# Nanobody variants against a Halobacillus histidine kinase

The target was a histidine kinase from Halobacillus, possibly a single domain of it. The site lay mostly on β-strands and their adjoining loops, where aromatic and aliphatic side chains mixed with charged ones.

Target sequence: MKETMKTPAGEIIHMYETMLHDLSYDLHERYSHLLTGLLHQLEQEGGSSKSALLLTHIIDDMRSKSNESTPLSLAERGAIPAIKQFSKEIENRFGVTVRLLTERGTFYMDSRILFRMVQQTILLIVEKADTNAIDIHIKEESVSFQFLSPHEQMDVDEKGFLRFIQKRTGMELKIESRSGQWFWIYLKKRGYEGDFHRDR

Starting nanobody (VHH): QVQLVEYGGGSVQAGGYLRLSCVASGSFSSINVMGWYRQAPGKERELVASILRFGSTLYADSVKGRFTISRDNAKNTVYLQMNSLKPEDTAVYYCAAIRGEEEVKEYWGQGTQVTVSS

All structures and binding outcomes were computed, and none was measured. Numbering is sequential along each chain and follows no antibody scheme. Residues belong to the nanobody unless marked as the target's. Each variant was made from, and compared with, the best design so far, called the working design.

## 1. I51F/L58Q/G100D

This variant was expected to reduce affinity greatly and was not kept. L58 in CDR2 had rested against target L148, S149, P150 and Q181, whereas I51 and G100 only grazed the site. Polar glutamine may have suited that patch poorly, but no reliable complex emerged and the changes could not be separated.

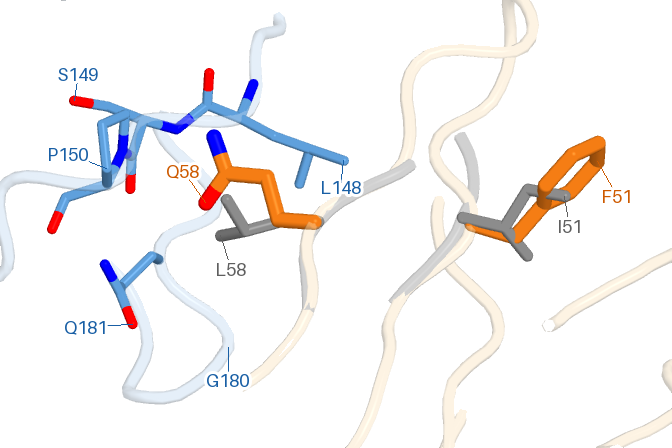
L58Q and I51F overlaid on the earlier pose near target L148, P150 and Q181, with old side chains gray, new ones orange and target residues blue. Only one of the repeated predictions is pictured each time, with dashes for its possible hydrogen bonds; the discussion ignores those that don't recur across predictions.

## 2. L58Y

L58Y alone was predicted to reduce affinity sharply. The variant could not be placed on the target with confidence. The bulky tyrosine ring may not have fitted where leucine had met target L148–P150 and Q181.

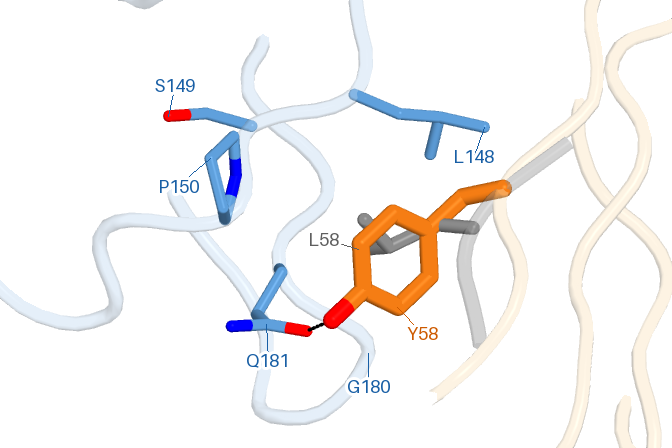
L58Y beside target L148, S149, P150 and Q181.

## 3. T57W

Reduced affinity was expected from T57W. Like threonine, tryptophan at this CDR2 position only brushed target N132 and L148, while F54 lost contact with target D135. The added bulk apparently disturbed the loop without gaining useful packing.

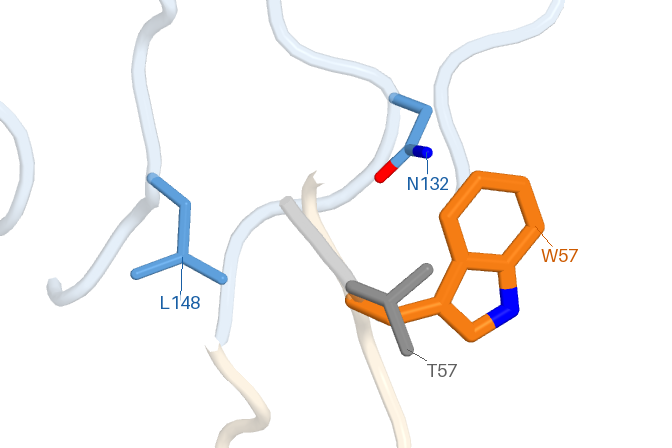
T57W with target N132 and L148.

## 4. L58V

L58V was expected to reduce affinity substantially. Valine kept only target L148 out of leucine's partners, and a new contact between S50 and that residue did not compensate. Together with the tyrosine result, this suggested that position 58 needed leucine's size and shape. The starting sequence remained the working design.

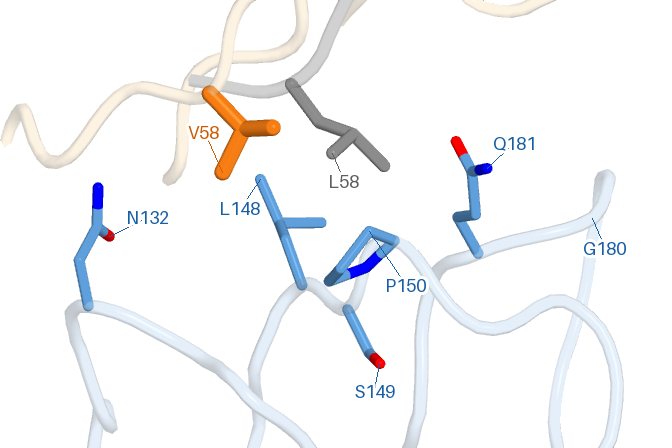
L58V near target L148, S149, P150 and Q181.

## 5. V104P

V104P was expected to enhance affinity and entered the working design. Valine in CDR3 had lain against target E176, R178, W182 and W184. Proline kept both tryptophans and formed a backbone hydrogen bond to target R178, while E101 gained one to target W184. Proline stacks well on aromatic rings and may also have held the loop in a favorable shape.

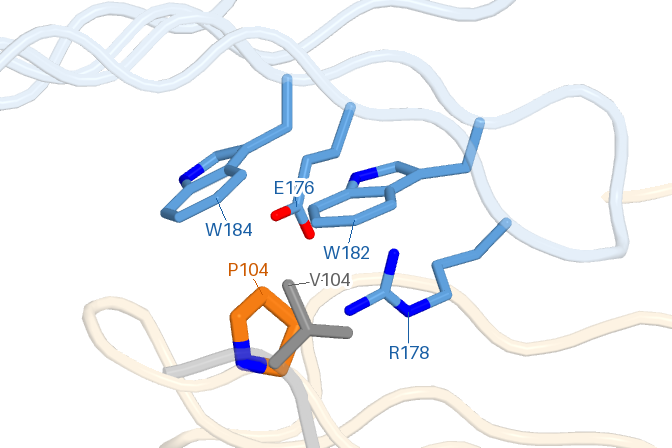
V104P among target E176, R178, W182 and W184.

## 6. N32T/S56M/E102V

A large reduction in affinity was predicted for this combination, which yielded no dependable binding geometry. In the working design, N32 in CDR1 contacted target Q146 and W182, S56 skirted the site, and E102 formed a salt bridge with target K188. Valine could not supply that charge pair, although any of the changes might have been responsible.

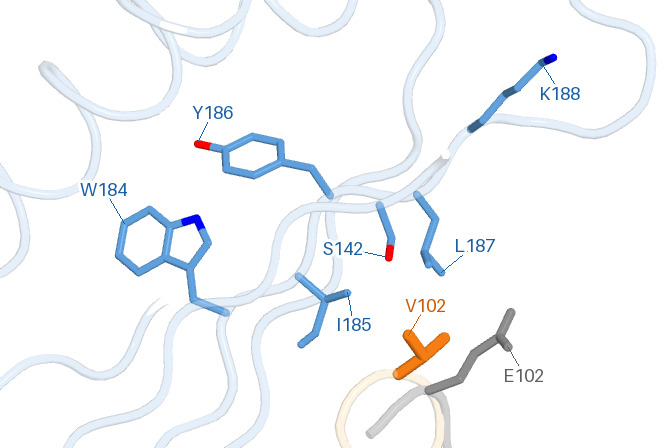
E102V near target W184, Y186 and K188.

## 7. V33I/I98L/E102Y

These changes were expected to reduce affinity markedly. The complex was too uncertain to assign new contacts. V33 and I98 had both leaned on target W182, so even conservative replacements could have upset the fit around its ring. Tyrosine also removed the charge that had paired with target K188.

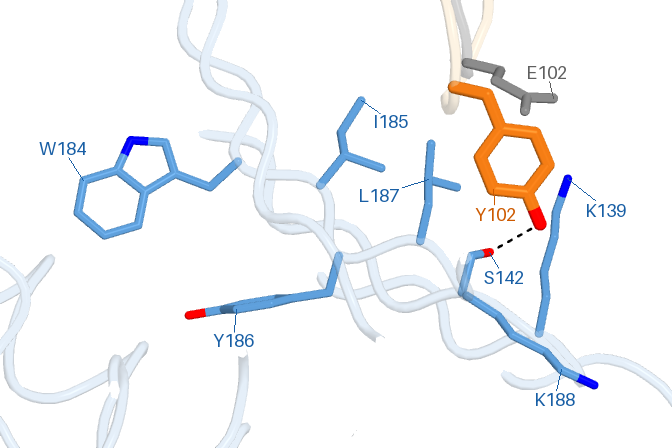
E102Y near target K139, Y186 and K188.

## 8. S56T

On its own, S56T was predicted to reduce affinity greatly. Serine had made only glancing contact with target N132, A133, D135 and L148, whereas threonine pressed against target A133. The extra methyl group may have crowded this part of CDR2 or strained its backbone.

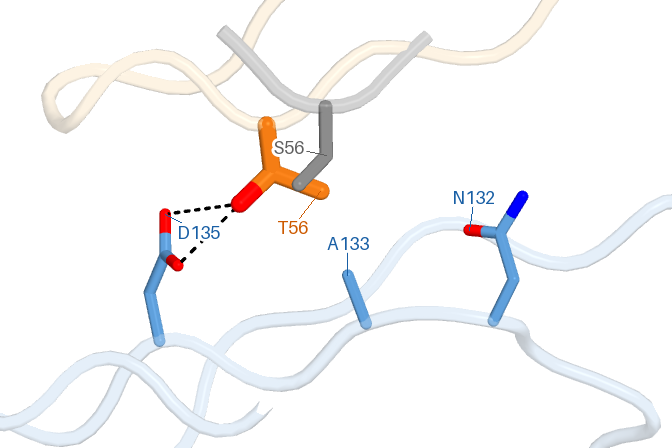
S56T beside target N132, A133 and D135.

## 9. T57I/E101W

T57I/E101W was expected to reduce affinity considerably. Isoleucine stayed peripheral, as threonine had been. E101 had hydrogen-bonded to target H137 and formed a salt bridge with target K139, and tryptophan traded these for packing across target L101, D135–H137 and Q146. Although E102 took over the salt bridge, N32, S50 and L52 each lost a contact. The broader tryptophan footprint may have come at the cost of the surrounding fit.

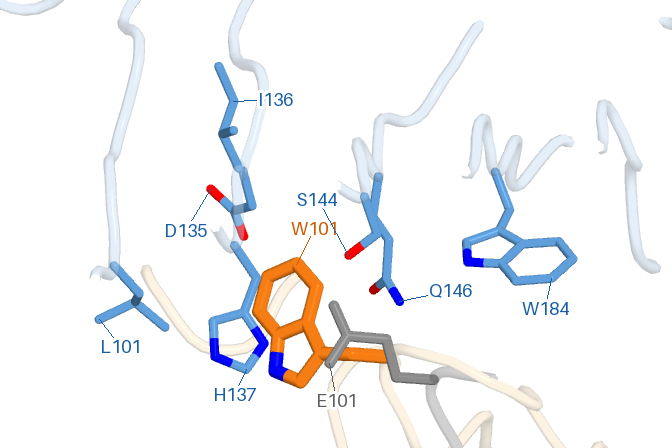
E101W among target L101, D135, H137 and Q146.

## 10. S50Y

The prediction for S50Y was a steep reduction in affinity. Serine in CDR2 had hydrogen-bonded to the backbone of target G180, but tyrosine met target L148 instead. Framework residues Y37 and L47 also lost hold of target G180. The ring probably pushed away a turn that, lacking a side chain at its glycine, had allowed close approach.

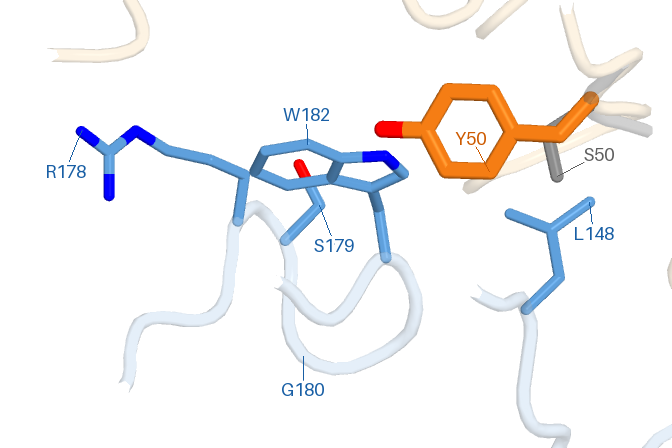
S50Y near target L148, G180 and W182.

## 11. P104I

P104I was expected to reduce affinity strongly. Isoleucine retained the backbone hydrogen bond to target R178 and contact with both tryptophans. However, N32 lost target W182, S50 loosened against target G180, and E101 lost its backbone bond to target W184. Proline's advantage over both valine and isoleucine therefore seemed to lie in its compact, rigid ring.

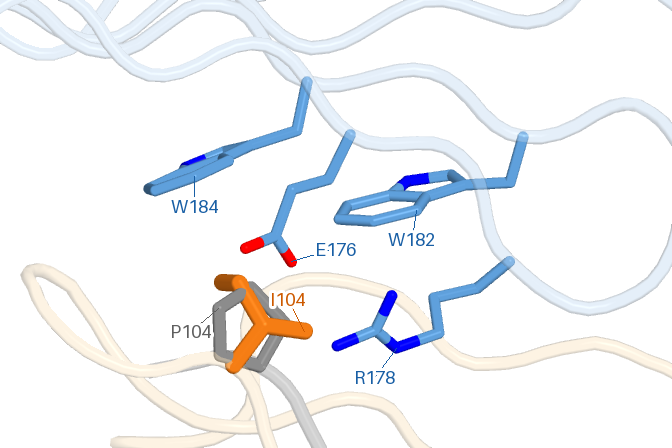
P104I among target E176, R178, W182 and W184.

## 12. V33M/R53L/F54L

Enhanced affinity was expected from this variant, and all three changes were carried forward. The longer methionine kept target W182 and also reached target G180. L53 grazed target D135, where arginine had made no stable contact. L54 preserved phenylalanine's packing against target R99 and D135 and added a backbone hydrogen bond to the former. Any of these could have helped, and the predicted gain came despite loss of E101's backbone bond to target W184.

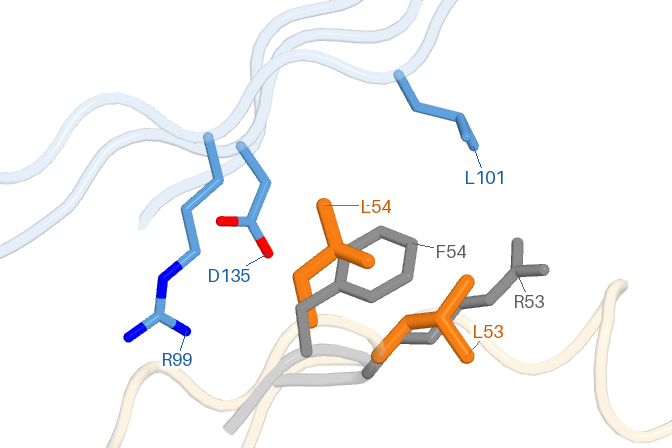
F54L and R53L beside target R99, L101 and D135.

## 13. L54W/E101W/P104Q

This set was predicted to reduce affinity severely, and no credible complex was obtained. It enlarged the residue facing target R99 and D135, removed the charge paired with target K139, and replaced the proline lying on target W182 and W184. Each was a plausible cause, but none was isolated.

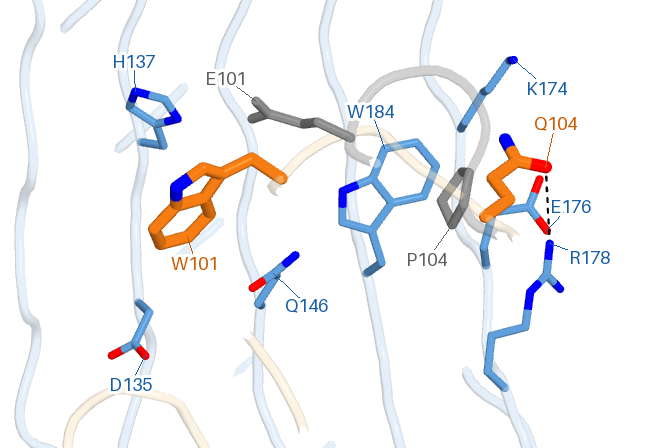
E101W and P104Q near target H137, Q146, R178 and W184.

## 14. F28I/S56G

F28I/S56G was expected to enhance affinity, and both changes joined the working design. Position 28 in CDR1 made no lasting target contact before or after. Glycine gave up the hydrogen bond that S56 by then made to target D135, while L54 gained a backbone bond to that residue. Removing the side chain may have let CDR2 settle closer, consistent with the threonine result, though a contribution from F28I could not be excluded.

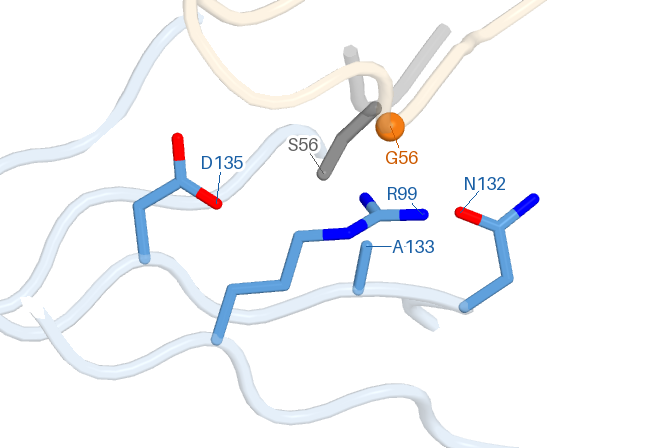
S56G near target R99, N132, A133 and D135.

## 15. E102L/E106D

Affinity was expected to be much reduced by E102L/E106D. Leucine kept the backbone hydrogen bond to target K174 and contact with target Y186, but lost the salt bridge to target K188. The shorter aspartate no longer hydrogen-bonded to target S179 and only skimmed target R178. Either lost polar contact in CDR3 could have mattered.

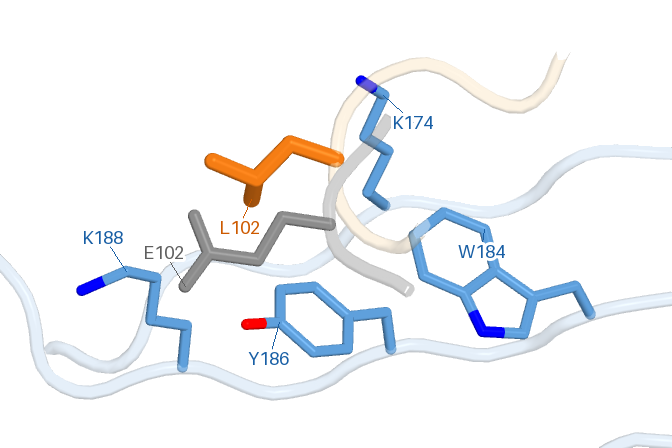
E102L among target K174, W184, Y186 and K188.

## 16. S50W/T57R/E102W

This variant was predicted to reduce affinity heavily and was not kept. W50 lost the hydrogen bond to target G180, as did Y37, echoing S50Y. R57 lacked threonine's backbone bond to target N132. W102 spread over target E172–K174, Y186 and K188 but forfeited the salt bridge. Its wider contact apparently could not offset the losses.

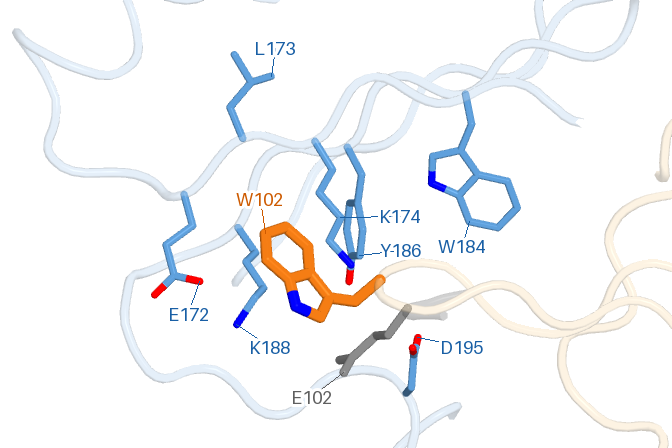
E102W among target E172, K174, Y186 and K188.

## Final design and target preferences

The best design combined F28I/V33M/R53L/F54L/S56G/V104P. It was expected to enhance affinity greatly over the starting nanobody, and its interface was modelled with confidence.

Final sequence: QVQLVEYGGGSVQAGGYLRLSCVASGSISSINMMGWYRQAPGKERELVASILLLGGTLYADSVKGRFTISRDNAKNTVYLQMNSLKPEDTAVYYCAAIRGEEEPKEYWGQGTQVTVSS

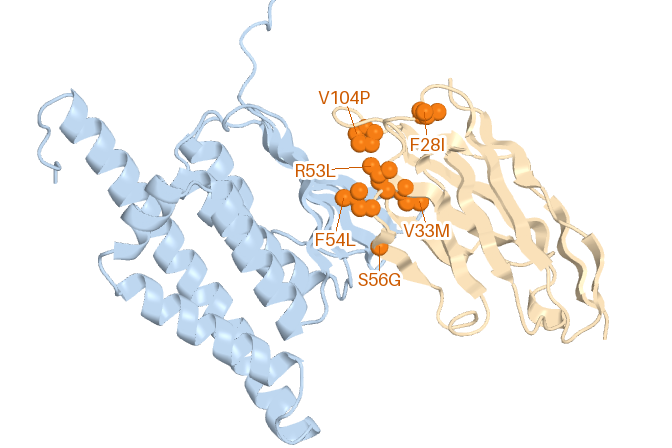
The final complex, with the target pale blue, the nanobody pale orange and side chains differing from the start as orange spheres.

The predictions favored a close fit around target G180, with a small hydrogen-bonding serine at 50 supported by framework Y37 and L47. They favored leucine at 58 against target L148–P150 and Q181, and proline at 104 against target W182 and W184. N32, M33 and I98 completed the packing around target W182, while L52 and L54 covered target D135 and its neighbors. Support for M33, L54 and G56 came only from combined changes.

Glutamates appeared preferable along CDR3, with E101 paired to target K139, E102 to target K188, and E106 hydrogen-bonded to target S179. Every variant replacing one of them was predicted to bind much more weakly, although each also carried other changes. The clearest things to avoid, by these predictions, were aromatic bulk at 50 or 57, a side chain larger than serine at 56, a larger or smaller residue at 58, and loss of proline at 104.